# Designing a minibinder against a Spiroplasma transposase family protein

Our target was a transposase family protein from an unclassified Spiroplasma, possibly just one domain of it.

Target sequence: MIKLYFKYFVNYQSIIIDVTESTIQRPKKVKNNIIQEKRKKHTIKTQVIIEKDSKKIISSYFSYGKNHDFKILKNSKTKFLSETTILVDLGYQGIQNIHKNVLLPKRKSKKNPLTKEEKKNNKAISKMRVVIEHVFAILKKFKIISEKYRNRRKKFALRFNLIASIYNLQLLI

Starting binder: DKSEKIKEIFKEFIKEDPDATFYDLVDSVEDVIEELRKSGNHSLAKIIEKYLDEFLKEKKEENK

Predicted complex (target, then binder):
């Protein structure tokens, strides 16, 4: 899998991690078990890490669509400075075991309603996650990323990384 | 300078993927140029096309 680059020492105060999906052409020959999932196995999940304040993409990691978000993070072997604050959604449950400064939303339940402080934290997390969703929306204006990708080789990752690099130069705004 | 950063991206493209060919770089960059043209980003498309042409000239001289 191809990474854009690893720059954990640049703008390390706060980062946001999320995954976006793109559809790819179905494999022509596959072994058993590929057909039964509700979500098509023919997706590419792209893990993107952005620096919160600059909104620059500092890492990309590509996985086929069967892997859960936290597993993709572990497989990427991405390293973070211990003081870096990581903002993620609940798909990253378990990240607290490998990094201390994590902001994860807390889910309310009928038995455990959210405290005032937990509501405040959830709101802050939601606001920051809007940032990465906006980044994904900009990238998805490219049909290469948003529509069915016809090339099944590594060429999706190369096109994604090129588009992400152009975005980082602020040439798409 | 943004032009130097774009040239560095092309160099890293070849370096980062040992299975990528010269053809793969050209094909990928041309696809992005076309997307920029379709979205109305003509000046950016021309800039990237210019640097692709420069990169191709440099690569051709190295392969001689």
């Amino acid at each position: 899998m191809i990474k854009l680059y690893f720059k954990y020492f640049v703008n390390y105060q706060s980062i946001i991690i999320d995954v976006t999906e793109s559809t790819i052409q179905r494999p022509k020959k596959v072994k058993n078990n590929i057909i039964q999932e509700k979500r098509k196995k023919h997706t590419i999940k792209t893990q993107v890490i952005i620096e919160k304040d600059s909104k620059k993409i500092i890492s990309s990691y590509f996985s086929y669509g069967k892997n859960h978000d936290f597993k993709i993070l572990k497989n990427s072997k991405t390293k973070f400075l211990s003081e870096t604050t990581i903002l993620v959604d609940l798909g990253y449950q378990g990240i607290q075991n490998i990094h201390k400064n994590v902001l994860l939303p807390k889910r309310k339940s009928k038995k455990n309603p959210l405290t005032k402080e937990e509501k405040k934290n959830n709101k802050a997390i939601s606001k920051m996650r809007v940032v990465i969703e906006h980044v994904f929306a900009i990238l998805k204006k490219f049909k290469i990323i948003s529509e069915k990708y016809r090339n099944r080789r590594k060429k999706f990752a190369l096109r994604f990384n090129l588009i992400a690099s152009i975005y980082n130069l602020q040439l798409l705004i | 300078d943004k032009s130097e950063k774009i040239k560095e991206i092309f160099k890293e493209f070849i370096k980062e993927d040992p299975d990528a060919t010269f053809y793969d770089l050209v094909d990928s960059v041309e696809d992005v140029i076309e997307e920029l043209r379709k979205s109305g980003n003509h000046s950016l498309a021309k800039i990237i096309e210019k640097y692709l042409d420069e990169f191709l000239k440099e690569k051709k001289e190295e392969n001689k």

Every structure and binding effect here was computed rather than measured, so any of them could be mistaken.

## The binder's helices on the target surface

With K2M/I9Y/L36K, the binder was predicted to form its complex far less readily than the starting design, our running best. Binder K2 had rested on target L171, I9 on target S165 and L169, and L36 on target F142. The mutant had no reliable placement. A bulky ring at 9 or a charge beside a phenylalanine could have disrupted the packing, but we could not separate the three mutations.

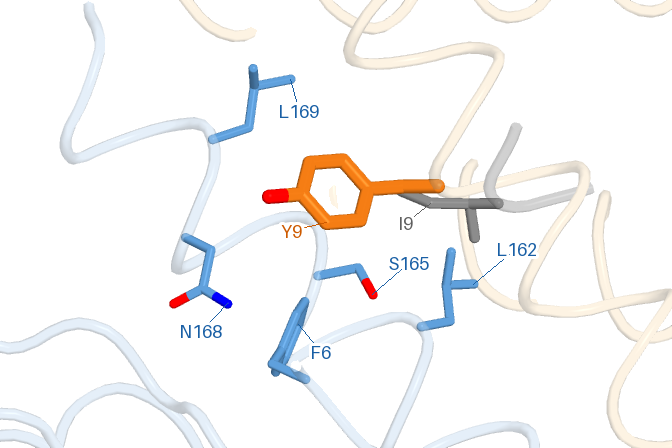
Binder mutation I9Y near target L162, S165 and L169, with the old side chain gray, the new one orange and target residues blue. Only one of the repeated predictions is pictured each time, with dashes for its possible hydrogen bonds; some don't hold up in repeat predictions, and the text doesn't count them.

For F13E/D24K, the interface was predicted to bind far worse, and again no convincing complex emerged. Binder F13 had packed against target L158, while D24 formed a salt bridge with target K155. The mutations put an acid where a ring had met a leucine, and a lysine where an acid had met a lysine. Either was a plausible mismatch.

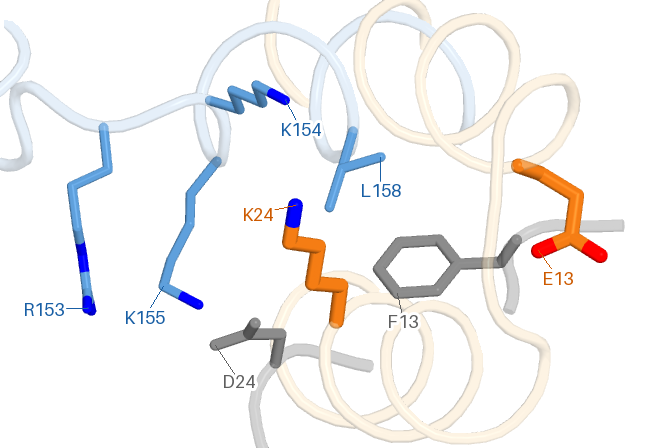
F13E/D24K laid onto the earlier design's pose, near target K154, K155 and L158.

The V32A/L44G mutant underperformed the running best in predicted binding. Binder V32 had touched target I163, and L44 had touched target L171. The binder shifted, leaving A32 against target F142 and G44 without a lasting partner. Both mutations removed hydrophobic surface, and glycine also tends to loosen a helix, which may have outweighed the contacts gained elsewhere.

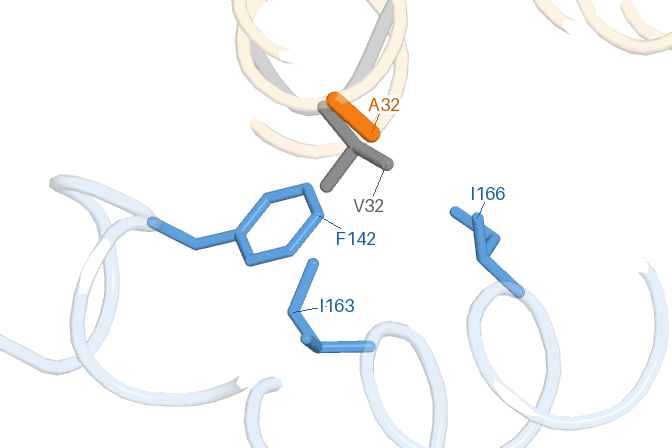
V32A near target F142, I163 and I166, with the old binder laid onto the new pose.

## Around target R159

According to the prediction, K5L/S28D/L36A made the binder much worse at holding the target. Binder K5 had lain against target L169, S28 had hydrogen-bonded to target R159, and L36 had covered target F142. No dependable pose remained. This was the second large loss involving L36, which hinted that its bulk mattered, although other mutations accompanied it both times.

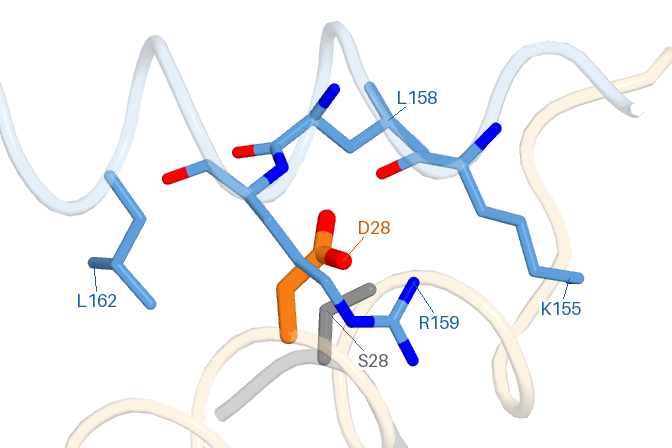
S28D laid onto the earlier design's pose, near target K155, L158, R159 and L162.

Given S28R/D31L/E35R, the complex was expected to form far less readily, and the binder found no trustworthy position. Binder S28 and D31 had held target R159 by a hydrogen bond and a salt bridge. Binder E35 had lain along target F142, K143 and I144, hydrogen-bonding to the K143 backbone. Removing two acids and adding two arginines probably set positive charge against an already positive surface.

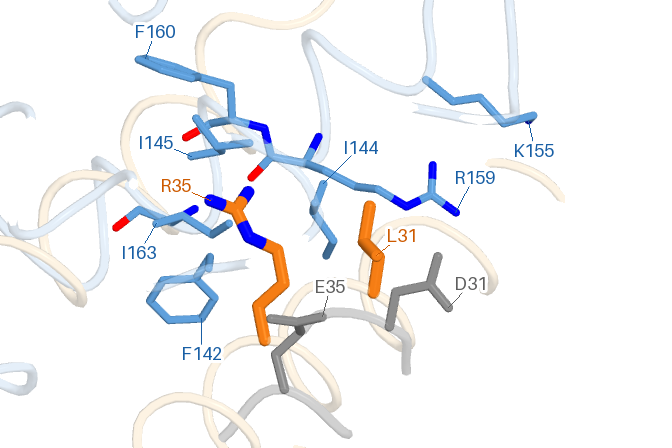
E35R and D31L laid onto the earlier design's pose, near target F142, I144, K155 and R159.

For K5R/D24Q/D31L, the modelled interface bound worse. Binder R5 only grazed target L169 and L172, and Q24 kept a faint contact with target K155 in place of the salt bridge. Binder L31 traded the bridge to target R159 for packing on target I144, and the pose moved. That hydrophobic contact apparently did not repay the lost charge pairs and looser packing.

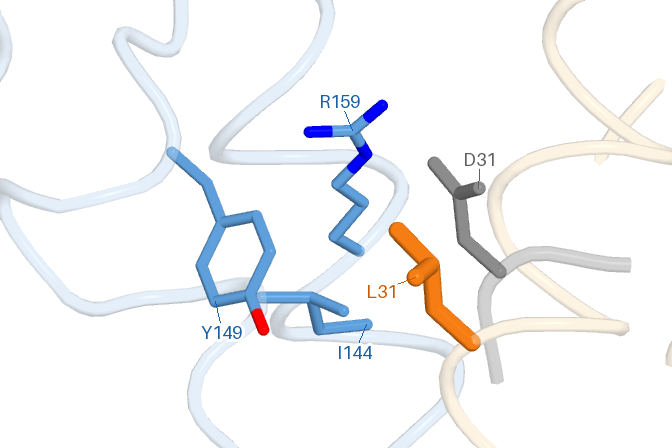
D31L near target I144, Y149 and R159.

S28E, on its own, fell short of the running best in predicted binding. Locally it looked attractive: where the serine had engaged target R159, the glutamate bridged to both K155 and R159, hydrogen-bonded to Y149 and touched L158. But the binder shifted, and its K5 and I9 left target L169 and S165, respectively. The long side chain may have made its contacts at the expense of the overall fit.

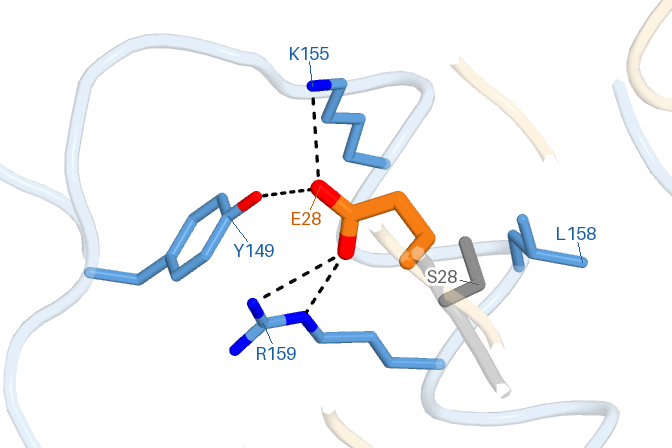
S28E near target Y149, K155, L158 and R159.

## The loop and the helical faces

The prediction had D17L making the binder worse at holding the target. This loop residue had touched target I2, and as a leucine it packed on target L158. Meanwhile binder F13 lost L158, and binder S28 lost its hydrogen bond to target R159. The leucine seemed to take over a partner that was already well served.

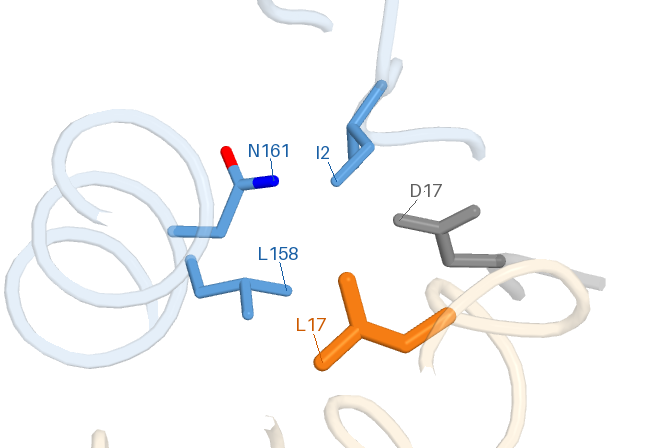
D17L near target I2, L158 and N161, with the old binder laid onto the new pose.

When the binder carried V29A/L44Y, its complex was predicted to form less readily. Binder V29 had packed on target L162, which the shorter alanine scarcely reached. At binder position 44, the tyrosine met target Q170 instead of L171, and the pose shifted. Too little bulk at one site or too much at the other could have been responsible.

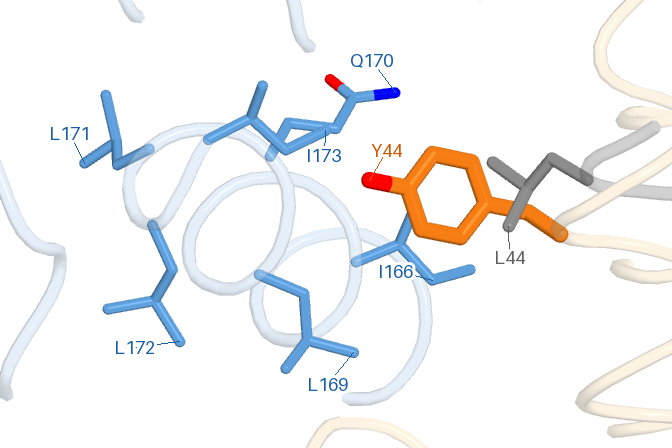
L44Y near target I166, L169, Q170 and L171.

For D24I/S28P, the computed interface bound far worse, with no credible docking arrangement. Isoleucine could not replace binder D24's salt bridge to target K155, nor proline the hydrogen bond from binder S28 to target R159. Proline also lacks the backbone NH that a helix relies on, so it may have distorted the binder's second helix.

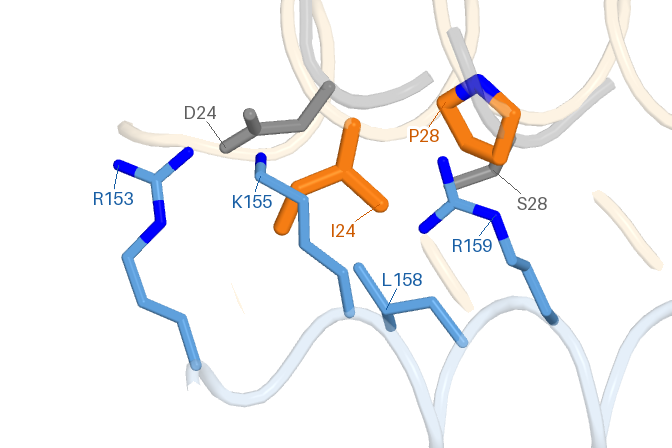
S28P and D24I laid onto the earlier design's pose, near target K155, L158 and R159.

## The target loop at F142 and K143

The D31S/E35Q mutant roughly paralleled the running best in predicted binding. Binder S31 gave up the salt bridge to target R159 and only brushed target I144. Binder Q35 kept the hydrogen bond to the target's K143 backbone and added one to the K141 backbone, as an amide can both donate and accept. In the shifted pose, gains and losses seemed to cancel.

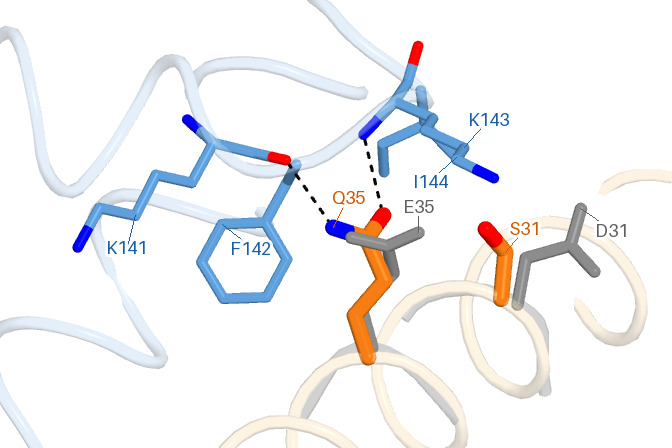
E35Q and D31S near target K141, F142, K143 and I144, with the old binder laid onto the new pose.

According to the prediction, S28D/E35Q made the binder better at holding the target, and this mutant became the running best. Binder D28 replaced the serine's hydrogen bond to target R159 with a salt bridge. Binder Q35 again bonded to the backbone of target K141 and K143, while the pose shifted to bring binder K2 against target L169 and L172.

Aspartate, shorter than glutamate, may have suited the distance to R159, although neither mutation was tested alone. The result also suggested that the large loss with K5L/S28D/L36A owed more to the other two mutations.

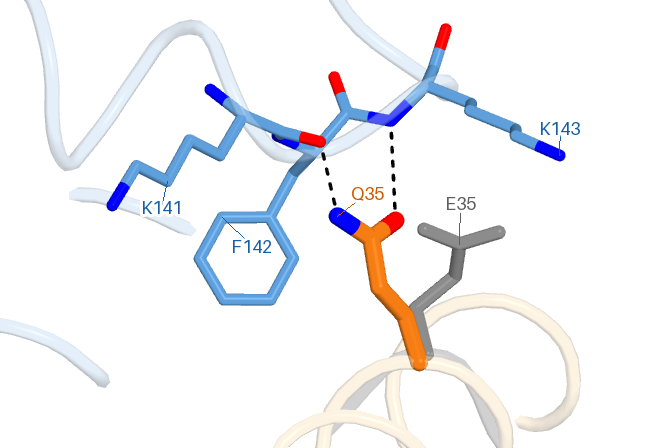
E35Q near target K141, F142 and K143, with the old binder laid onto the new pose.

## Along the target's last helix

With K2D/L44M added, the complex was expected to form about as readily, so we kept the running best. Binder D2 left target L172 but bridged to target K56, hydrogen-bonded to target Y5 and packed on target N168 and L169. Binder M44 retained the leucine's contacts with target I166, L169 and Q170, losing I173. Methionine looked like a reasonable hydrophobic substitute, but the new polar contacts brought no net predicted gain.

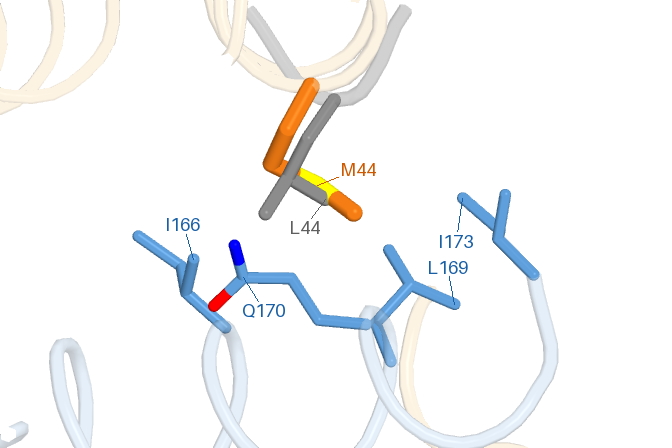
L44M near target I166, L169, Q170 and I173.

For F13Y, the interface was predicted to bind better, and we carried the mutation forward. The binder's phenylalanine had packed on target K155 and L158, whereas the tyrosine lay on L158 and L162. The binder shifted, returning its K5 to target L169 and also setting it against L172. This single mutation earned the credit, though no hydrogen bond from the new hydroxyl to the target appeared. The benefit more likely came from how the ring and its helix were seated.

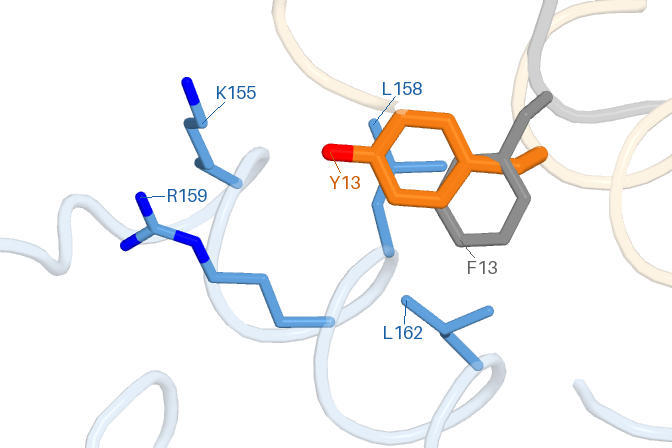
F13Y near target K155, L158, R159 and L162, with the old binder laid onto the new pose.

The E16Q/D31S/S43Y mutant outperformed the running best in predicted binding and took its place. Binder positions 16 and 43 had lacked stable partners. Now Q16 packed on target L158 and N161 and hydrogen-bonded to N161, while Y43 reached target I173. Binder D31 had been touching target I144 and bridging to R150, and its serine replacement made only glancing contacts. Binder D19 also gained a salt bridge to target K154. Widening the interface probably outweighed the lost bridge, but no mutation was isolated.

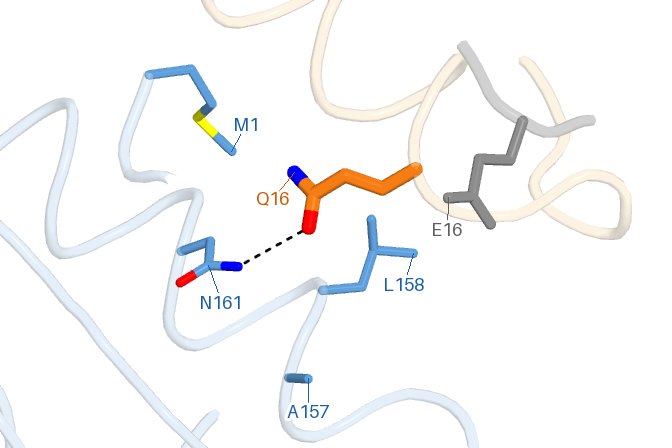
E16Q near target M1, A157, L158 and N161, with the old binder laid onto the new pose.

By the prediction, K5Q/V26G left the binder no better or worse at holding the target, and we did not keep it. Binder Q5 stayed on target L169 but let go of L172. Binder position 26 made no persistent target contact as valine or glycine. Position 5 seemed to work through the carbon stem of its side chain, which glutamine partly preserved.

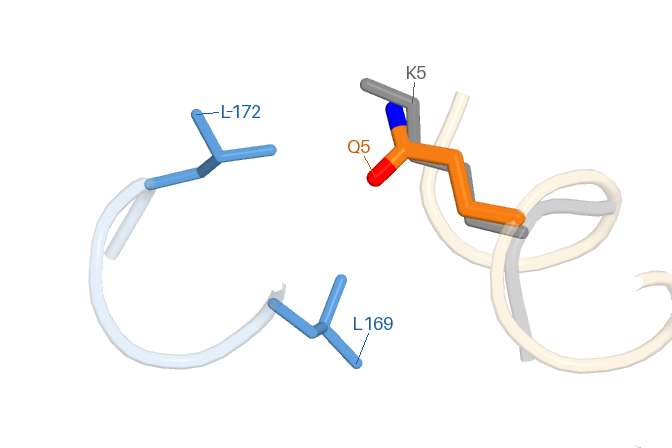
K5Q near target L169 and L172.

With V32I, the complex was predicted to form about as readily, and the running best stood. Binder V32 had packed on target F142 and I166. Isoleucine kept both and also reached target I144, L162 and I163. The extra contacts did not explain the unchanged outcome; perhaps valine already filled the site adequately.

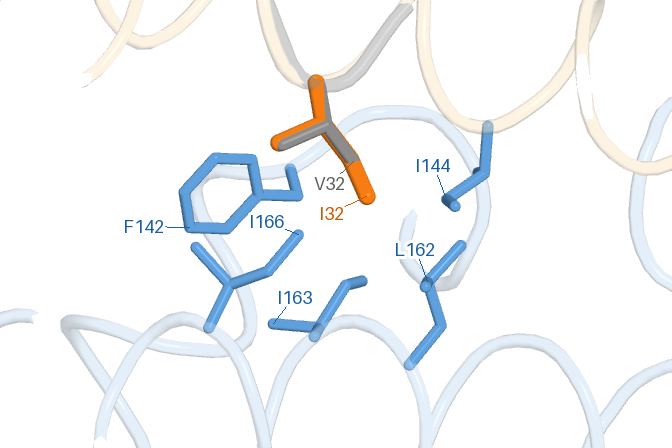
V32I near target F142, I144, L162, I163 and I166.

## The whole interface

The best design overall carried F13Y/E16Q/S28D/D31S/E35Q/S43Y. It was predicted to bind far better than the start, with a confidently modelled interface.

Final binder: DKSEKIKEIFKEYIKQDPDATFYDLVDDVESVIEQLRKSGNHYLAKIIEKYLDEFLKEKKEENK

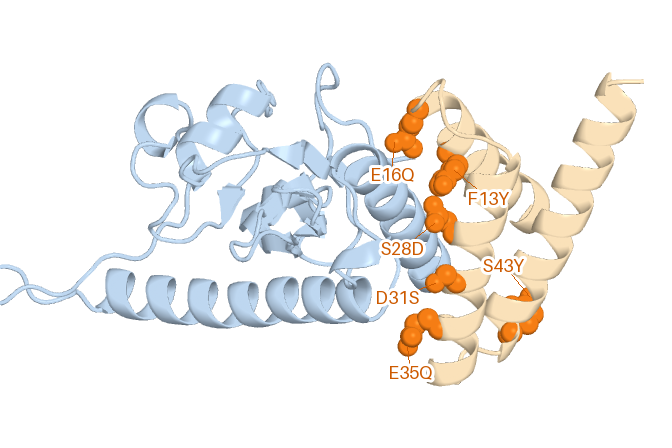
The final complex, with the target pale blue, the binder pale orange and side chains that differ from the start as orange spheres.

So what did this target want? The predictions favored a hydrophobic face on the binder: Y13 on target L158 and L162, V29 on L162, V32 and L36 on F142, and I48 on I166. Binder I6, L44 and the stem of K5 covered target L169, with I9 on S165 and Y43 on I173. Isoleucine at 32, methionine at 44 and glutamine at 5 appeared tolerable.

Beside that face, the predictions favored acids opposite the target's basic residues: binder D19 with K154, D24 with K155, D27 with R150 and D28 with R159. The acid at 31 appeared dispensable once D28 was present. Glutamines suited the margins, with binder Q16 at target N161 and Q35 against target K141 and F142.

The predictions went against mutants that put positive charge at binder positions 24, 28 or 35, proline at 28, or smaller side chains at 29, 32, 36 or 44, though all of that evidence came from combined mutations. Glutamate at 28 and leucine at 17 were each disfavored alone. Both made new contacts while others were lost, so the predictions favored side chains that fitted their own site and kept the rest of the binder well seated.